The target is a dinitrogenase iron-molybdenum cofactor biosynthesis protein from Prolixibacteraceae, or possibly one domain of it: MKIIITSTGDNLNAKFDLRFGRAGWFCVYDKETKTTDFIKNNFKDLNGGAGTKSSEMVAELGAKQVVSGHFGPKAKDLLERLKIQMIALDEEELEVEEIINKLQNN

The starting design is a 74-residue minibinder: SILKLIEKAAEEGDPEIFRLLKIAALIMDKEKAKKIYMKNGKFKFDKKLLNEEFLKIFEEVYKIVFGDDDDDDQ

The predicted pose of the binder on its target:
Amino acid sequence: MKIIITSTGDNLNAKFDLRFGRAGWFCVYDKETKTTDFIKNNFKDLNGGAGTKSSEMVAELGAKQVVSGHFGPKAKDLLERLKIQMIALDEEELEVEEIINKLQNN
Amino acid sequence: SILKLIEKAAEEGDPEIFRLLKIAALIMDKEKAKKIYMKNGKFKFDKKLLNEEFLKIFEEVYKIVFGDDDDDDQ
């Protein structure tokens, strides 16, 4: 099972990014292998459509869950249709590794 | 018709309709979505994908993507 965590940087010590569609990076956490990979979000600077394009990308990456802070209405609609669970956290001070550690212990 | 729109877009290589096809296929079956790609400026996919169920999903995706002009990062 793959979980996407939105990140401001490309490493585990980066801060959690509260923005889904315009996040800096997507951390792909594979819960079965306990591995991570960081994918740059090339949609973060678009004038529009960032949420729908990011939703398509995380679905293509095989995500079953996405951890982020804010999801736009179009992203919510697409992620629901794609059967990807949205986990909302409103805590910008967390590091990506802290979130992963919580996911590993559950 | 939606089918004629898809067929015309596939011949022209319309990137927005291609994206909608990919999203609709991902909703229906992730493995079938991998068989949709662009080659020589044209869409390549199995035409059997374009059944009644798929076309309904495509229309729903079209309405979500081209509906209101909301900021997607909220």
């Amino acid at each position: 099972m793959k979980i996407i965590i939105t990140s401001t940087g490309d490493n585990l010590n980066a801060k959690f990014d509260l923005r889904f569609g315009r996040a800096g990076w997507f951390c792909v956490y594979d819960k079965e292998t306990k591995t991570t990979d960081f994918i740059k979000n090339n949609f973060k600077d678009l004038n529009g459509g960032a949420g729908t394009k990011s939703s398509e990308m995380v679905a293509e990456l095989g995500a079953k869950q996405v951890v982020s802070g804010h999801f736009g209405p179009k992203a919510k609609d697409l992620l629901e249709r794609l059967k990807i669970q949205m986990i909302a956290l409103d805590e910008e001070e967390l590091e990506v590794e802290e979130i992963i550690n919580k996911l590993q212990n559950n | 018709s939606i089918l004629k729109l898809i067929e015309k877009a596939a011949e022209e290589g319309d990137p927005e309709i291609f994206r909608l096809l990919k999203i609709a296929a991902l909703i229906m079956d992730k493995e079938k979505a991998k068989k949709i790609y662009m080659k020589n400026g044209k869409f390549k996919f199995d035409k059997k994908l374009l059944n009644e169920e798929f076309l309904k999903i495509f229309e729903e995706v079209y309405k979500i993507v081209f509906g209101d002009d909301d900021d997607d990062d909220q």

The site spans two helical stretches of the target and nearby loops. One stretch carries T52, K53, E56, A59 and E60, the other P73, K74, D77, L78, R81 and L82. The binder meets them with its second and fourth helices and an acidic tail.

Every structure and outcome here is computed, by comparing predicted interfaces, and none is measured. Changes always refer to the binder. Each design is made from the best design so far and compared with it, and its changes carry forward only if it does better.

## E60D and D68Q

Does a salt bridge mind a shorter acid? E60D shortens the binder's partner for target R81, while D68Q alters a tail residue with no steady contact.

Predicted binding is essentially unchanged. The aspartate still reaches R81, which probably explains the tolerance, and Q68 finds no partner.

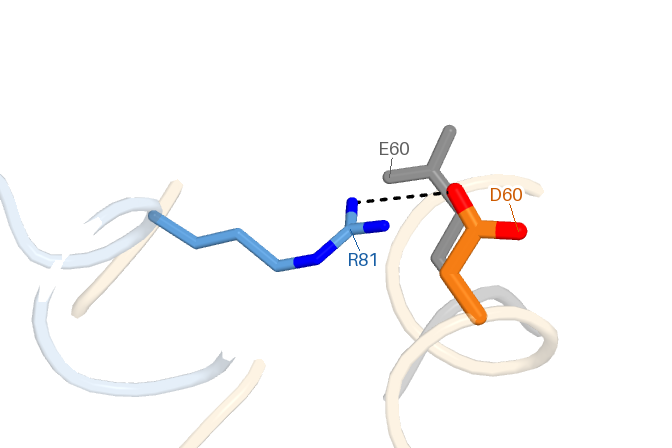
E60D is shown near target R81, with the old side chain gray, the new one orange and target residues blue. In every panel, a dashed line is a polar contact in that particular model; the description keeps to bonds found in a majority of the models.

## K22D and L26R

What happens when the charges facing target E60 are rearranged? K22D reverses the lysine that pairs with it, and L26R replaces a leucine lying against it.

The design is less likely to bind, by the model. The binder's R26 still touches that glutamate, but the salt bridge is gone and D22 sits near target E56, where repulsion is likely.

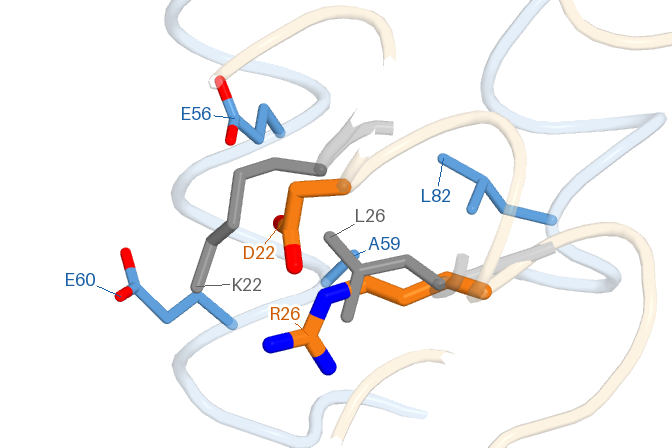
L26R and K22D are shown with target E56, A59, E60 and L82.

## K30P and N51S

Is it worth separating two positive charges? K30P removes a lysine close to target K64, and N51S alters a loop residue with no steady contact.

Predicted binding stays about level. Neither new residue engages the target, and the repulsion may have been mild, since exposed lysines can bend apart.

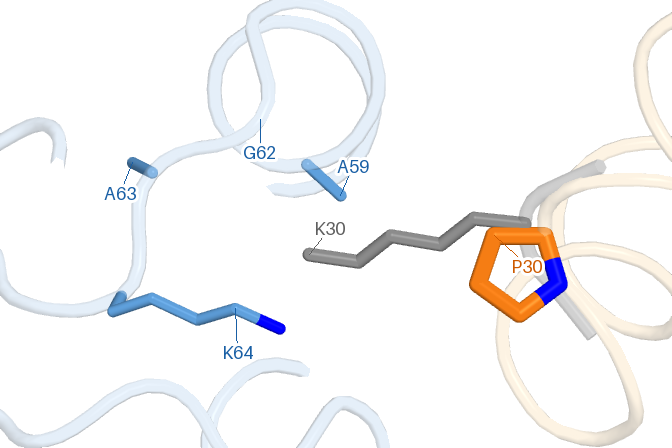
K30P is shown with target A59, G62, A63 and K64.

## I64E and V65Y

Can helix 4 take more polar side chains? I64E replaces an isoleucine resting on target K74, D77 and L78. V65Y enlarges a valine that touches target T52 and makes a backbone hydrogen bond with K74.

Predicted binding is sharply reduced. Y65 touches T52 and L78 and hydrogen-bonds to D77, but the binder's E64 loses the isoleucine's packing and lies near that same acid. Trading a nonpolar contact for repulsion probably contributes.

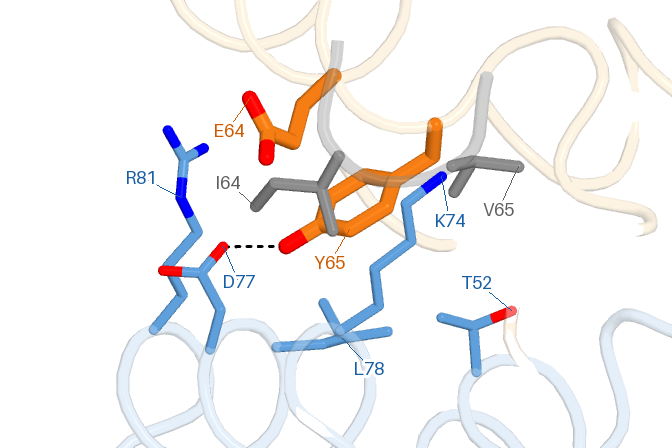
V65Y and I64E are shown with target T52, K74, D77, L78 and R81.

## V65Y and D70Y

How does the tyrosine fare with I64 intact? V65Y again replaces the valine beside target T52 and K74, now with D70Y at a tail position lacking steady contacts.

By the model, binding is less likely. Y65 keeps T52 but loses the backbone bond to K74, while Y70 meets target P73. Both Y65 designs also lose binder R19's hydrogen bond to T52, hinting that the ring disturbs the fit.

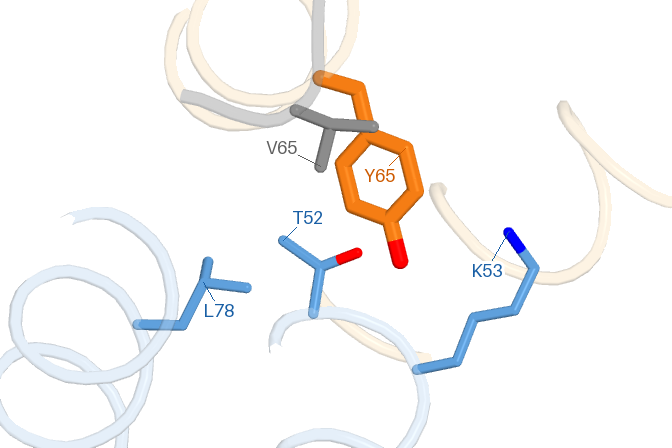
V65Y is shown with target T52, K53 and L78.

## R19T and K22R

Where does an arginine belong on helix 2? R19T removes one that hydrogen-bonds to target T52 and lies against E56 and the like-charged K53. K22R puts one in place of the lysine paired with target E60.

Predicted binding is improved, and both changes carry forward. T19 hydrogen-bonds to K53, and the binder's R22 bridges both target E56 and E60. Relief of repulsion and the extra salt bridge may each help.

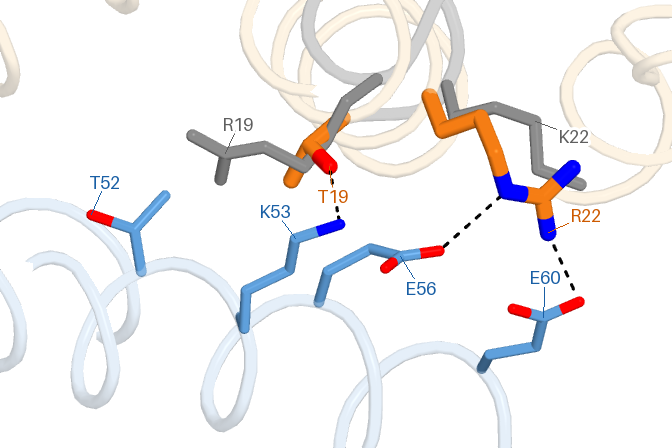
R19T and K22R are shown with target T52, K53, E56 and E60.

## R22E and E60D

Does the sign of the charge at position 22 matter? R22E reverses the arginine bridging target E56 and E60, and E60D shortens the acid paired with target R81.

This design is less likely to bind, by the model. D60 keeps its bridge, whereas E22 faces two acids. With E60D tolerated earlier, the reversal is the likelier cause.

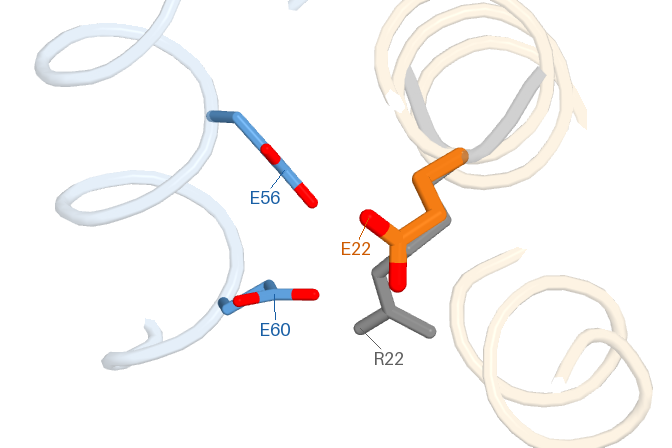
R22E is shown with target E56 and E60.

## D71N and D73E

How much do the tail's contacts count? D71N alters a residue grazing target G48 and G49, and D73E lengthens one that forms a salt bridge and a backbone hydrogen bond with target R22.

Predicted binding hardly moves. Neither replacement holds a steady contact, suggesting that this probably flexible stretch contributes little.

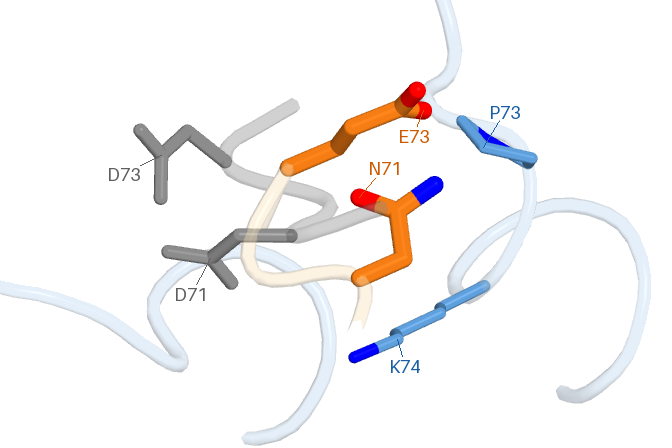
D73E and D71N are shown with target P73 and K74, the old binder laid onto the new pose.

## T19R and I27R

What would two more arginines do? T19R replaces the threonine bonded to target K53, and I27R replaces an isoleucine nestled against target R81 and L82.

The model makes binding much less likely. R19 takes over the bridges to target E56 and E60 from the binder's R22, and sits near K53. R27 hydrogen-bonds to the backbone of R81 but approaches target K83. Both arginines thus meet positive neighbours, a plausible cost.

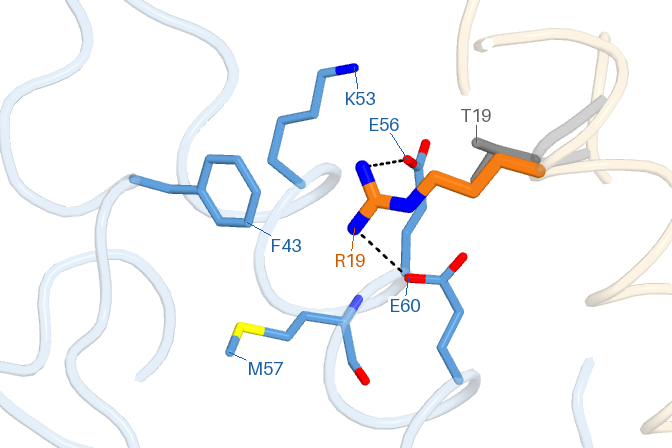
T19R is shown with target F43, K53, E56, M57 and E60, the old binder laid onto the new pose.

## L26V and E60D

Can two side chains each spare a carbon? L26V trims a leucine that now only brushes target E56, A59, E60 and L82, and E60D again shortens the partner of target R81.

Predicted binding falls steeply. V26 contacts L82 and the R81 bridge survives, so the contacts do not explain the drop. Valine's poorer fit to helices may play a part.

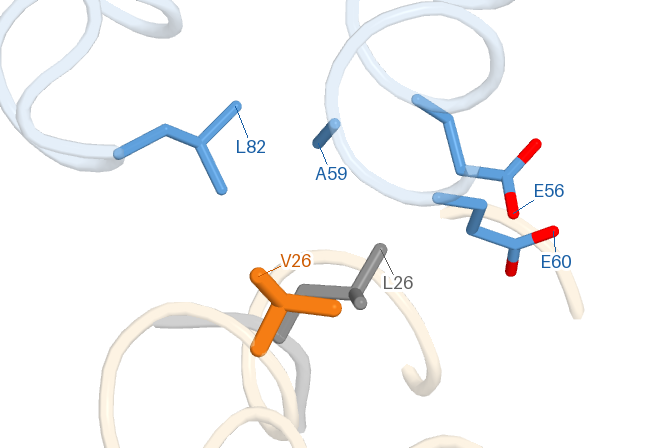
L26V is shown with target E56, A59, E60 and L82.

## V61A and G67S

Do residues at the margin matter? V61A shrinks a valine just within reach of target L78, and G67S replaces a loop glycine with no steady contact.

Predicted binding is reduced. A61 still skims L78, and S67 only grazes target K74. The contacts offer no clear reason, though the binder's own packing or loop shape might suffer.

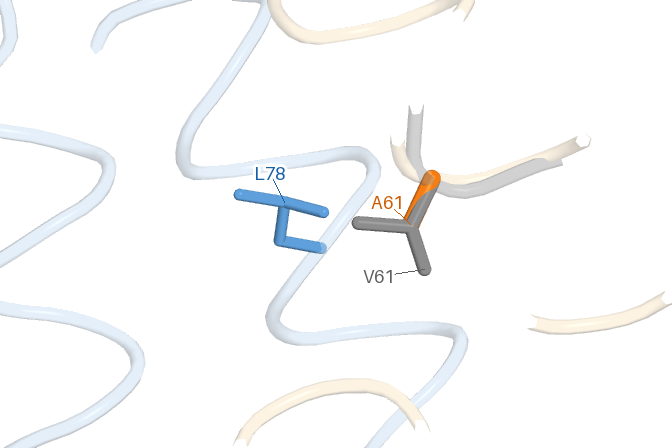
V61A is shown with target L78.

## I27Y and I64M

Will other hydrophobic residues serve for the isoleucines? I27Y changes the one against target R81 and L82, and I64M the one against target K74, D77 and L78.

The design is far less likely to bind, by the model, which cannot place it with confidence. Shape may matter at these positions, but neither change can be singled out.

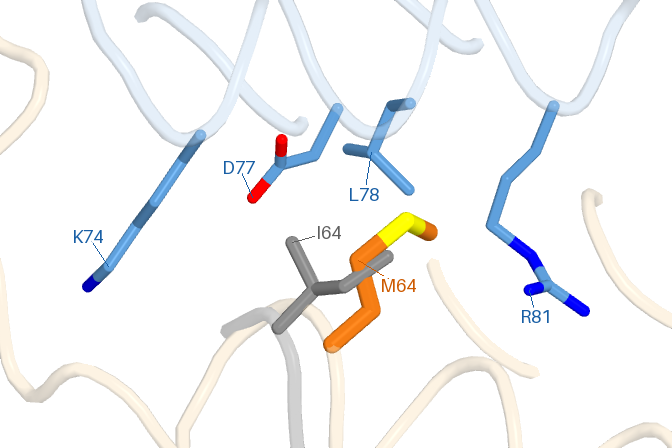
I64M is shown with target K74, D77, L78 and R81.

## T19Y and K30W

Is there room for aromatic rings here? T19Y replaces the threonine touching target K53 and E56, and K30W replaces a lysine in slight contact with target A59 and G62.

Predicted binding is greatly reduced. W30 lies against target A59 and E60, and Y19 keeps both neighbours but loses the hydrogen bond to K53. The added bulk may not make up for that bond.

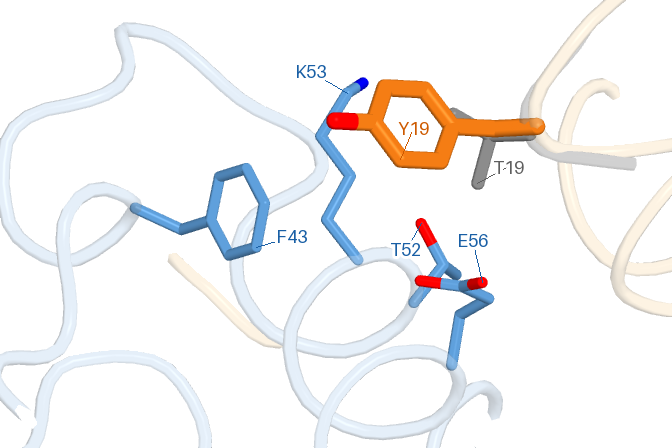
T19Y is shown with target F43, T52, K53 and E56.

## I17A and I27N

What if helix 2 gives up two isoleucines? I17A removes one with no steady target contact, and I27N makes the contact with target R81 and L82 polar.

Binding becomes much less likely, by the model, and no reliable pose emerges. Asparagine probably covers L82 poorly, though losing I17 could also loosen the binder's fold.

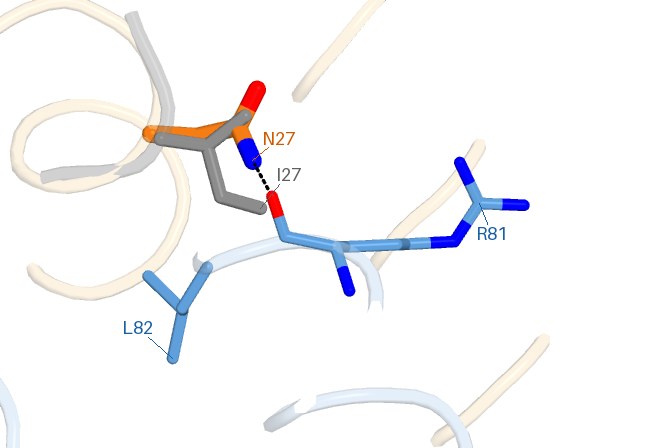
I27N is shown with target R81 and L82.

## L26K and E60A

Can salt bridges be traded between helices? L26K puts a positive charge where leucine skims target E56, A59, E60 and L82, while E60A removes the acid paired with target R81.

Predicted binding is reduced. K26 bridges target E56 and E60, but A60 scarcely reaches R81. Bridges to acids already served by the binder's R22 may not repay the one lost.

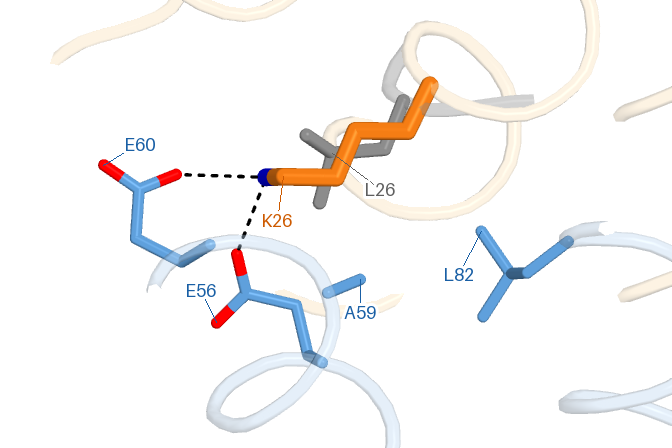
L26K is shown with target E56, A59, E60 and L82.

## D71M and D72N

Does the tail need these two charges? D71M replaces the aspartate grazing target G48 and G49. D72N neutralises one that touches target G72 and K74 and bonds to the backbone of K74 and A75.

Predicted binding is much the same. Both positions let go, as do some neighbouring tail contacts, again suggesting that these are dispensable.

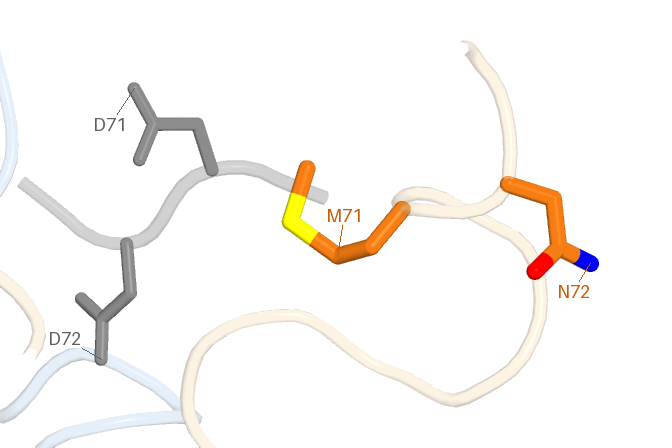
D72N and D71M are shown with the old binder laid onto the new pose and no target residue close enough to draw.

## T19W and D72H

How do rings fare at opposite ends of the interface? T19W replaces the hydrogen-bonding partner of target K53, and D72H the aspartate beside target G72, K74 and A75.

By the model, the design is far less likely to bind. W19 spreads over target T52, K53 and E56 without the hydrogen bond, and H72 just brushes P73. Since D72's contacts seemed dispensable, suspicion falls mainly on the tryptophan.

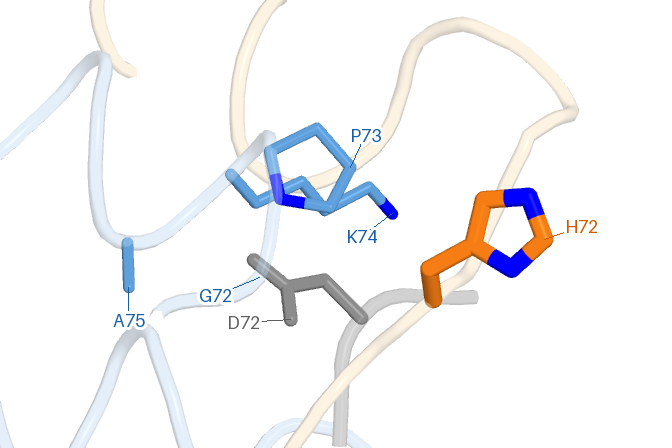
D72H is shown with target G72, P73, K74 and A75.

## V61F and D72E

Can larger residues reach more of the target? V61F enlarges the valine at the edge of target L78, and D72E lengthens the aspartate bonded to the target backbone at K74 and A75.

Predicted binding is strongly reduced, and the pose is too uncertain to read. Crowding by phenylalanine is one possibility, but its effect is not isolated.

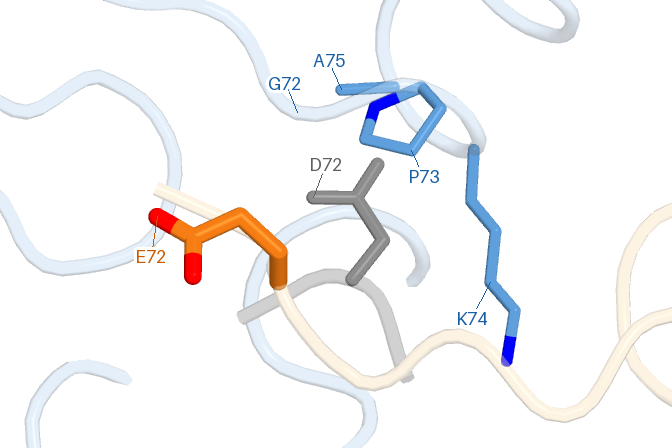
D72E is shown with target G72, P73, K74 and A75.

## L20I and L26Y

What comes of reshaping two lightly engaged leucines? L20I alters one grazing target T52, and L26Y puts a ring where the other skims target E56, A59, E60 and L82.

The design is more likely to bind, by the model, and both changes are kept. Y26 rests on target A59 and E60, binder I23 gains a contact with L82, and I20 has no steady partner. Fuller packing by tyrosine is the likely reason, although L20I may help indirectly.

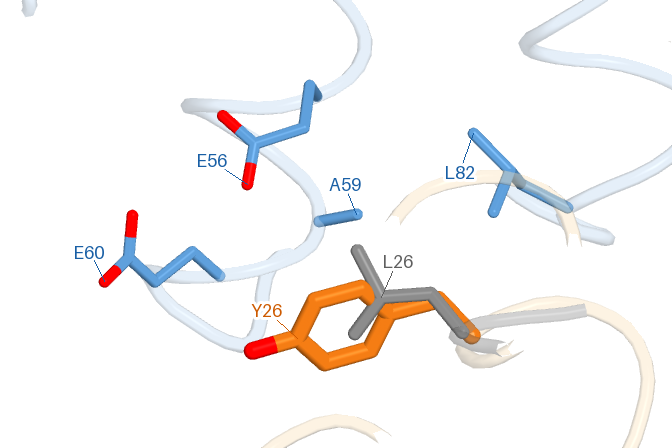
L26Y is shown with target E56, A59, E60 and L82.

## What this target wants

The best design overall carries R19T, L20I, K22R and L26Y: SILKLIEKAAEEGDPEIFTILRIAAYIMDKEKAKKIYMKNGKFKFDKKLLNEEFLKIFEEVYKIVFGDDDDDDQ

Its modelled interface is confident, and its predicted binding is far better than that of the start.

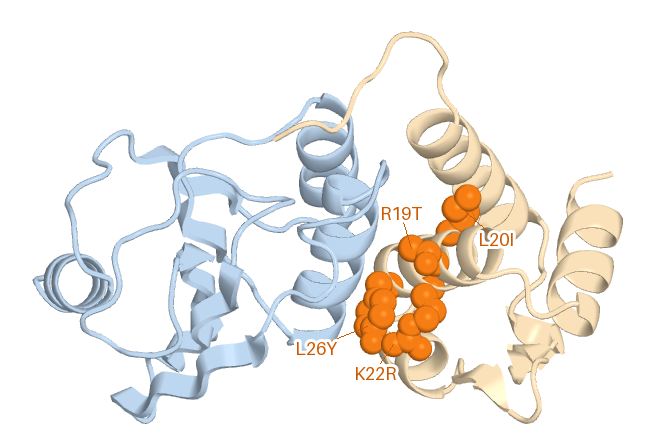
The final complex shows the target in pale blue, the binder in pale orange and the side chains that differ from the start as orange spheres.

On helix 2, the predictions favor a small hydrogen-bonding residue at 19, facing target K53, and arginine at 22, spanning target E56 and E60. They favor tyrosine at 26 over target A59 and E60, with isoleucines at 23 and 27 covering the surface around target L78, R81 and L82. On helix 4, they favor an acid at 60 for target R81, isoleucine at 64 against target K74, D77 and L78, and valines at 61 and 65. The tail can lose several contacts at little predicted cost.

Because the changes came in pairs, individual blame is tentative. Still, the predictions argue against acids at 22 or 64, large residues at 19, tyrosine at 65, valine or a positive charge at 26, and replacing the isoleucines at 27 and 64.